A cysteine, set just after a proline and a glycine in a loop near the N terminus, was the most distinctive residue of the site. The target was an adhesin biosynthesis transcription regulatory family protein from Escherichia coli, and the binder was a nanobody of 119 residues.

Target sequence: MRNFWKTNKKRYAYPGCMGAEQFDLLIDISAIHSEKVISALKDYYVTGLEPKDACKKNKVSMSYFSVSRNKLMLLNSLVASVARYYSPASV

Starting nanobody: QVQLVESGGGLVQAGGSLRLSCAASGSILYLGNTGWYRQAPGKQRELVATILRDGDTYYADSVKGRFTISRDNAKNTVYLQMNSLKPEDTAVYYCRHHEIVGGEPYSYWGQGTQVTVSS

Predicted starting complex, target first:
């Protein structure tokens, strides 16, 4: 359980590590509503901007960005953990 | 094996032009996102331009109107046309490709090519 979170965090811990569809779905099910921080997160996860540049472009503090990125990273890991319960059972 | 081979760097005078190429083997670039990053001495790496899987493009504000990213699917190559070069464009330029295969994210980097712009 804890190793899964840590492994998934490494996999999604770099700029441009996510496709736009995956990002949009995660935002849709998140509690993140700020347009500025959503744009900054998309610039980081999808476009590939480094955190500093994403924050500067979107006028978001690094601390607010970092908290929001951690929320989305946790959400992504939880979705990955539960995904097996929505896969068709092999029969 | 995925391999990204960069070319086209060099020394150029201010106001000049260069075209960087990133040719890929072992991966198909239009199935993922490809971008150019640069790192000048003593500075953090920054995204210069990216072309997404769907063809959408992004440019850093510092290069908008001067640089153009494009993709030639037949040659499996991404280009960065750099016009009106300035000394502040001096950096090592890296090609990066990101793709998702079987639900897993993969990221690949080229070796880097030096661009030096003299005044």

All structures and outcomes were computed, so statements about binding describe modelled interfaces that no experiment has checked. Numbering runs sequentially along each chain and follows no antibody scheme. Every edit was made in the nanobody, on the best design so far, called the incumbent. The starting design had no reliably modelled binding position.

## Mutant 1: Y106A+S107Y

Y106A+S107Y lowered predicted affinity. The pair removed an aromatic ring from CDR3 and added one at the next position. Neither design could be placed reliably on the target, so contacts offered no explanation, and the starting design was kept.

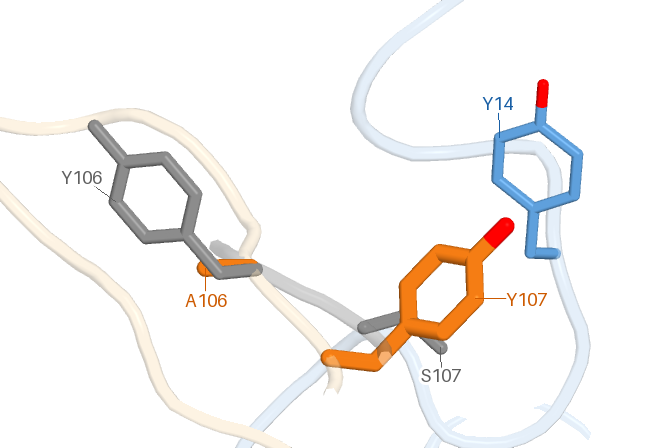
Y106A+S107Y near target Tyr14, with old side chains in gray, new ones in orange and target residues in blue. Each close-up shows one of several predicted models, with close polar atoms joined by dashes; some don't hold up in repeat predictions, and the text doesn't count them.

## Mutant 2: H98G+E99N

With H98G+E99N, predicted affinity was far higher, and this mutant became the incumbent. CDR3 now had a defined position, with Gly98 grazing target Gly16 and Cys17, and Asn99 grazing Cys17. Such light contacts suggested that shedding bulk or charge had let the loops approach, although the two edits could not be credited separately.

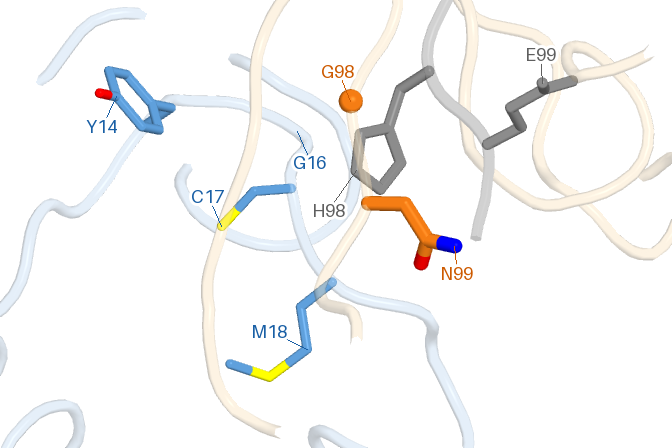
H98G+E99N beside target Tyr14, Gly16, Cys17 and Met18.

## Mutant 3: L52G

Predicted affinity fell with L52G, which was discarded. Leu52 in CDR2 had rested against target Val46, whereas glycine made no persistent contact. A new hydrogen bond from framework Gln44 to target Lys52 apparently could not repay the lost hydrophobic packing.

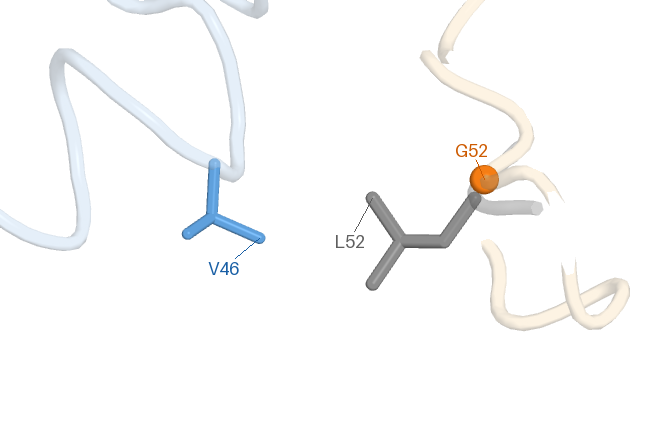
L52G and target Val46.

## Mutant 4: Y106N

Y106N gave higher predicted affinity and was carried forward. Both tyrosine and asparagine at this CDR3 position only brushed target Tyr14 and Cys17, and the neighbouring Pro105 lost its packing against target Tyr12 and Cys17. The contacts therefore did not account for the gain.

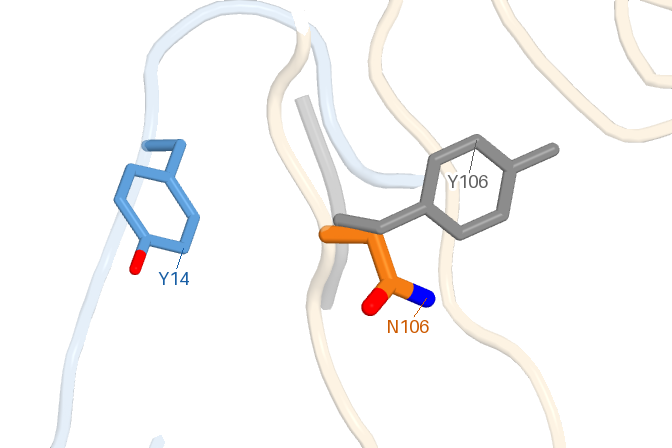
Y106N near target Tyr14.

## Mutant 5: R96S+P105M

Predicted affinity rose with R96S+P105M, making this the new incumbent. Arg96 had lain against target Pro15 and hydrogen-bonded to its backbone, while serine kept no lasting contact. Met105 retained the proline's contacts with target Tyr14 and Met73 and also reached Cys17, Tyr45 and Asn76. A long, flexible, nonpolar side chain plausibly suited this aromatic and sulfur-rich patch, but neither CDR3 edit was tested alone.

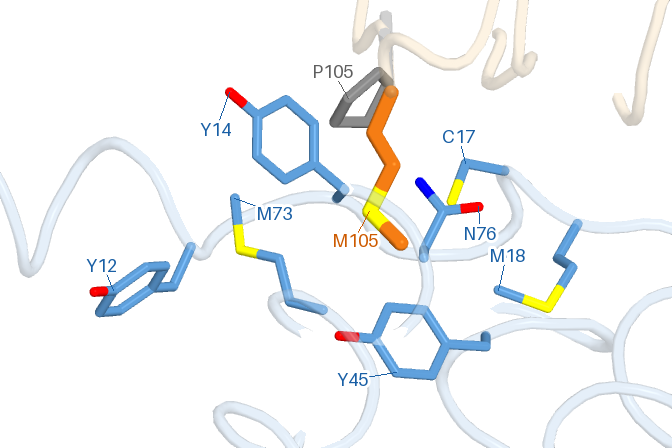
P105M among target Tyr12, Tyr14, Cys17, Met18, Tyr45, Met73 and Asn76.

## Mutant 6: T50H+G98I

T50H+G98I left predicted affinity far lower and was rejected. In the incumbent, Thr50 of CDR2 hydrogen-bonded to the backbone of target Thr47, and Gly98 skimmed target Pro15, Gly16 and Cys17. With both side chains enlarged, no dependable binding position remained, and either could have been responsible.

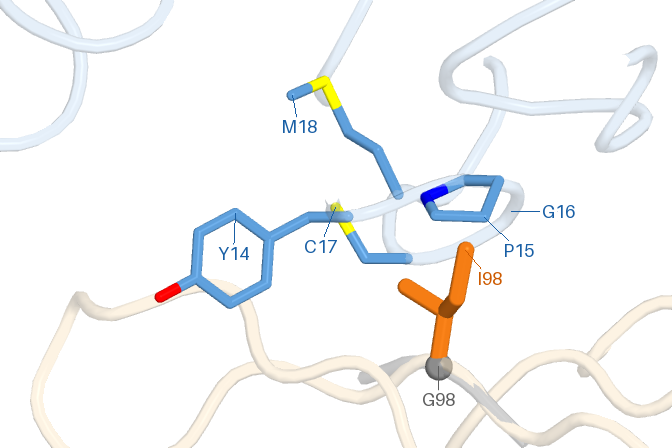
G98I, laid onto the earlier design's pose, with the target loop from Tyr14 to Met18.

## Mutant 7: G98I

For G98I alone, predicted affinity was also far lower, and the incumbent stood. The nanobody again could not be placed, probably because a branched side chain did not fit where glycine approached target Pro15, Gly16 and Cys17. Since this edit sufficed for a large loss, the effect of T50H remained unknown.

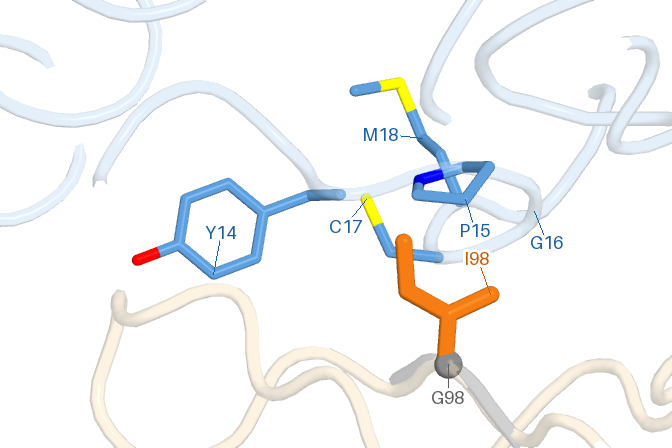
The single edit G98I, laid onto the earlier design's pose, with target Tyr14 to Met18.

## Mutant 8: I100V+N106V

A large drop in predicted affinity followed I100V+N106V, which was not kept. Ile100 in CDR3 had formed a main-chain hydrogen bond with target Cys17 and nestled against Cys17 and Met18. The shorter valine lost that bond and merely grazed Cys17 and Gln22, and Gln44 no longer leaned on target Lys52. Val106 made the same faint contacts as asparagine, so position 100 was the likelier cause, though it was not isolated.

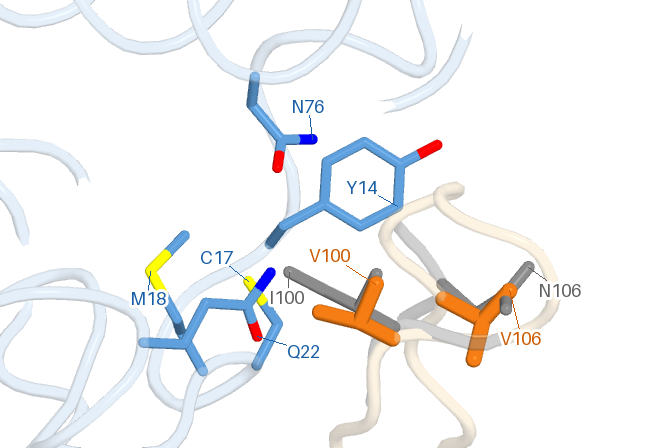
I100V+N106V with target Tyr14, Cys17, Met18, Gln22 and Asn76.

## Mutant 9: L52Y+M105L

L52Y+M105L sharply reduced predicted affinity and was set aside. No credible complex emerged once the leucine against target Val46 and the methionine between target Tyr14 and Met73 were both replaced. Tyrosine may have been too large, or branched leucine unable to follow methionine's path.

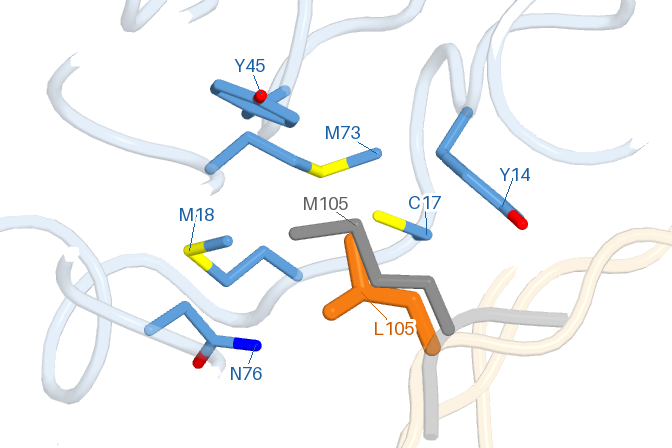
M105L among target Tyr14, Cys17, Met18, Tyr45, Met73 and Asn76.

## Mutant 10: Y58W

Predicted affinity was essentially unchanged by Y58W, so tyrosine stayed. Both rings at this CDR2 position lay against target Thr47 and Leu49, suggesting a surface with room for a larger aromatic group but nothing more to offer it.

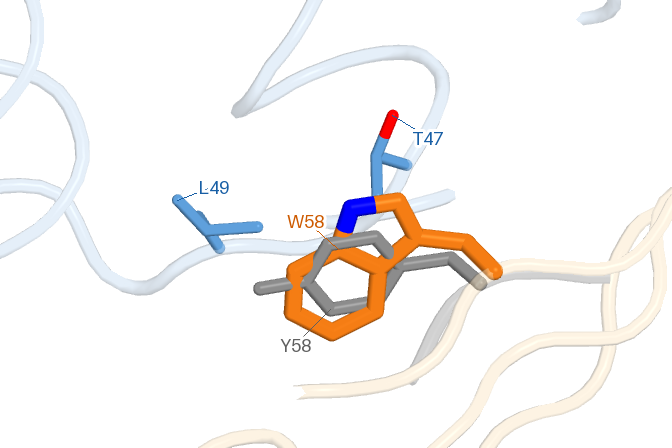
Y58W against target Thr47 and Leu49.

## Mutant 11: S107N

S107N made no appreciable difference to predicted affinity and was not adopted. Serine and asparagine each sat against target Tyr14, and either small polar residue seemed adequate at this end of CDR3.

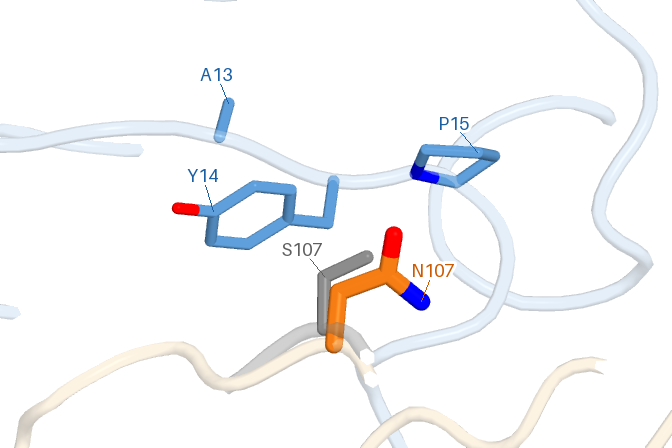
S107N beside target Ala13, Tyr14 and Pro15.

## Mutant 12: Y58F+G98L

Y58F+G98L had far lower predicted affinity and was dropped. The nanobody was modelled in a different position: residue 58 left target Thr47 and Leu49 for Ala13, Arg69 and Met73, while residue 98 left the cysteine loop for Asn70, Lys71 and Leu74. Given the result with isoleucine, crowding at position 98 was a likelier cause than the missing hydroxyl at 58.

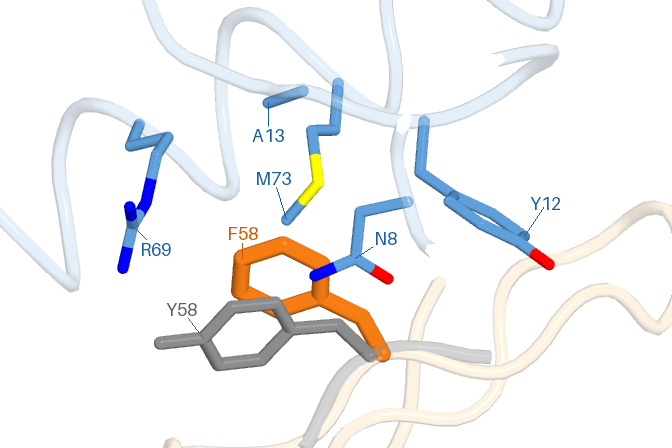
Y58F, with the old binder laid onto the new pose, near target Asn8, Tyr12, Ala13, Arg69 and Met73.

## Mutant 13: G98N

Predicted affinity declined with G98N, and glycine was retained. Asparagine hydrogen-bonded to the backbone of target Pro15 and pressed against Gly16 and Cys17, which glycine had only skimmed. These added contacts did not explain the loss, which may have reflected crowding or a backbone shape that favored glycine.

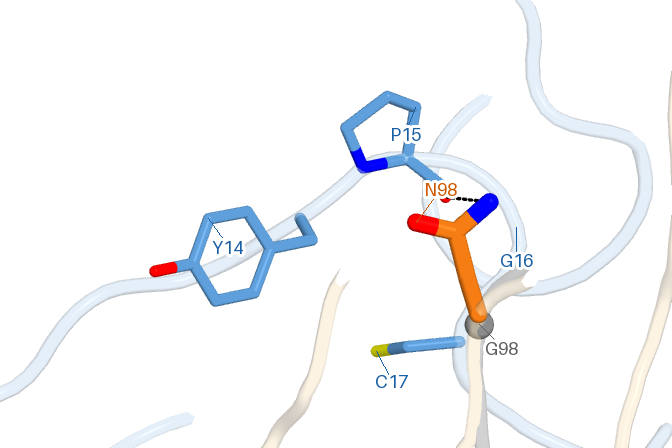
G98N with target Tyr14, Pro15, Gly16 and Cys17.

## Mutant 14: L52F+Y58L

Under L52F+Y58L, predicted affinity was much lower, leaving the incumbent in place. The pair disturbed CDR2 packing at both target Val46 and the Thr47 and Leu49 surface, and no binding position was well supported. Both mutants with a ring at 52 had thus fared badly, but each carried a second edit.

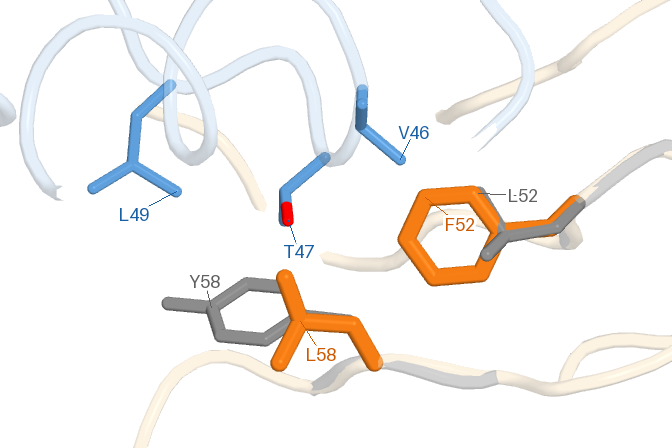
L52F+Y58L, laid onto the earlier design's pose, with target Val46, Thr47 and Leu49.

## Mutant 15: I100G+S107D

I100G+S107D brought a steep fall in predicted affinity and was rejected. It removed the side chain that covered target Cys17 and Met18 and put a negative charge where serine had met target Tyr14. Either change might explain why the complex could no longer be modelled reliably.

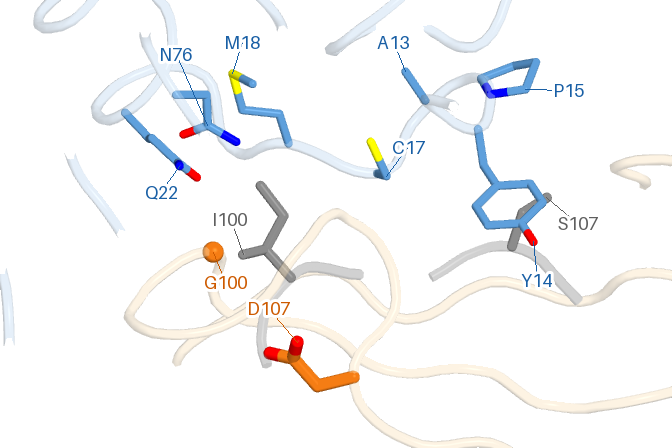
I100G+S107D with target Ala13, Tyr14, Pro15, Cys17, Met18, Gln22 and Asn76.

## Mutant 16: G98F+I100P

Predicted affinity was far lower for G98F+I100P, which was also discarded. The nanobody shifted, with Phe98 lying against target Cys17 and Met18, where Ile100 had been. Pro100, which has no backbone NH to donate, made no stable contact. Asn33 in CDR1 lost its hydrogen bond and packing with target Gly16, and Gly103 in CDR3 lost its backbone bond to target Asn76. The ring may have displaced the loop, but proline's share was unresolved.

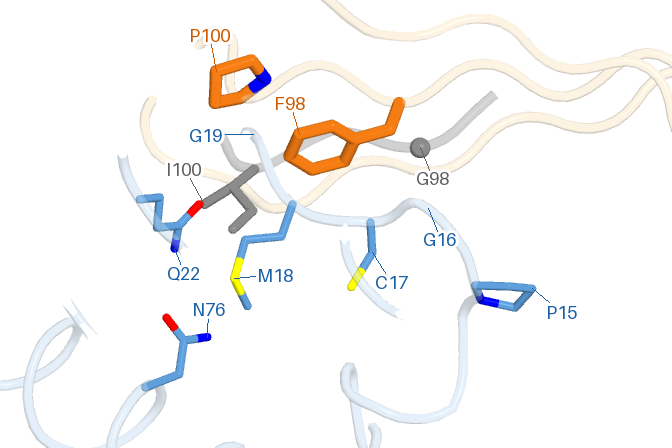
G98F+I100P with target Pro15 to Gly19, Gln22 and Asn76.

## The best design and the target's preferences

The best design was mutant 5, carrying R96S+H98G+E99N+P105M+Y106N. Its interface was modelled with confidence, and its predicted affinity was far higher than that of the start.

Final sequence: QVQLVESGGGLVQAGGSLRLSCAASGSILYLGNTGWYRQAPGKQRELVATILRDGDTYYADSVKGRFTISRDNAKNTVYLQMNSLKPEDTAVYYCSHGNIVGGEMNSYWGQGTQVTVSS

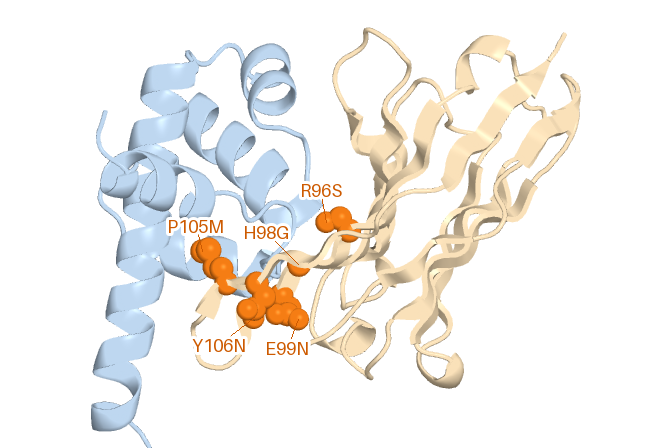
The final complex, with the target in pale blue, the binder in pale orange and side chains that differ from the start as orange spheres.

The predictions favored a binder that met two stretches of the target, largely through their backbones. Along target Gly16 to Met18, binder Ile100 supplied a main-chain hydrogen bond and hydrophobic cover, while Asn33 bonded to the backbones of Gly16 and Met18, as well as Val46. Nearby, flexible Met105 spanned target Tyr14, Cys17, Tyr45, Met73 and Asn76, and Gly103 bonded to Asn76.

Along target Val46 to Glu50, the models favored aliphatic Leu52 against Val46 and an aromatic residue at 58 against Thr47 and Leu49. Binder Thr50 and Tyr37 bonded to the backbones of Thr47 and Gly48, respectively. Framework Leu47 covered target Thr47 to Leu49, Arg45 formed a salt bridge with target Glu50, and Gln44 rested on target Lys52, although these framework positions were never varied.

Elsewhere in CDR3, the predictions preferred asparagine to tyrosine at 106 and accepted serine or asparagine at 107. They argued against removing the side chain at 52 and, on the evidence of paired edits only, against a ring at 52 or replacing Ile100. Most consistently, they favored glycine at 98, where every replacement tried was accompanied by lower predicted affinity, even one that added a hydrogen bond.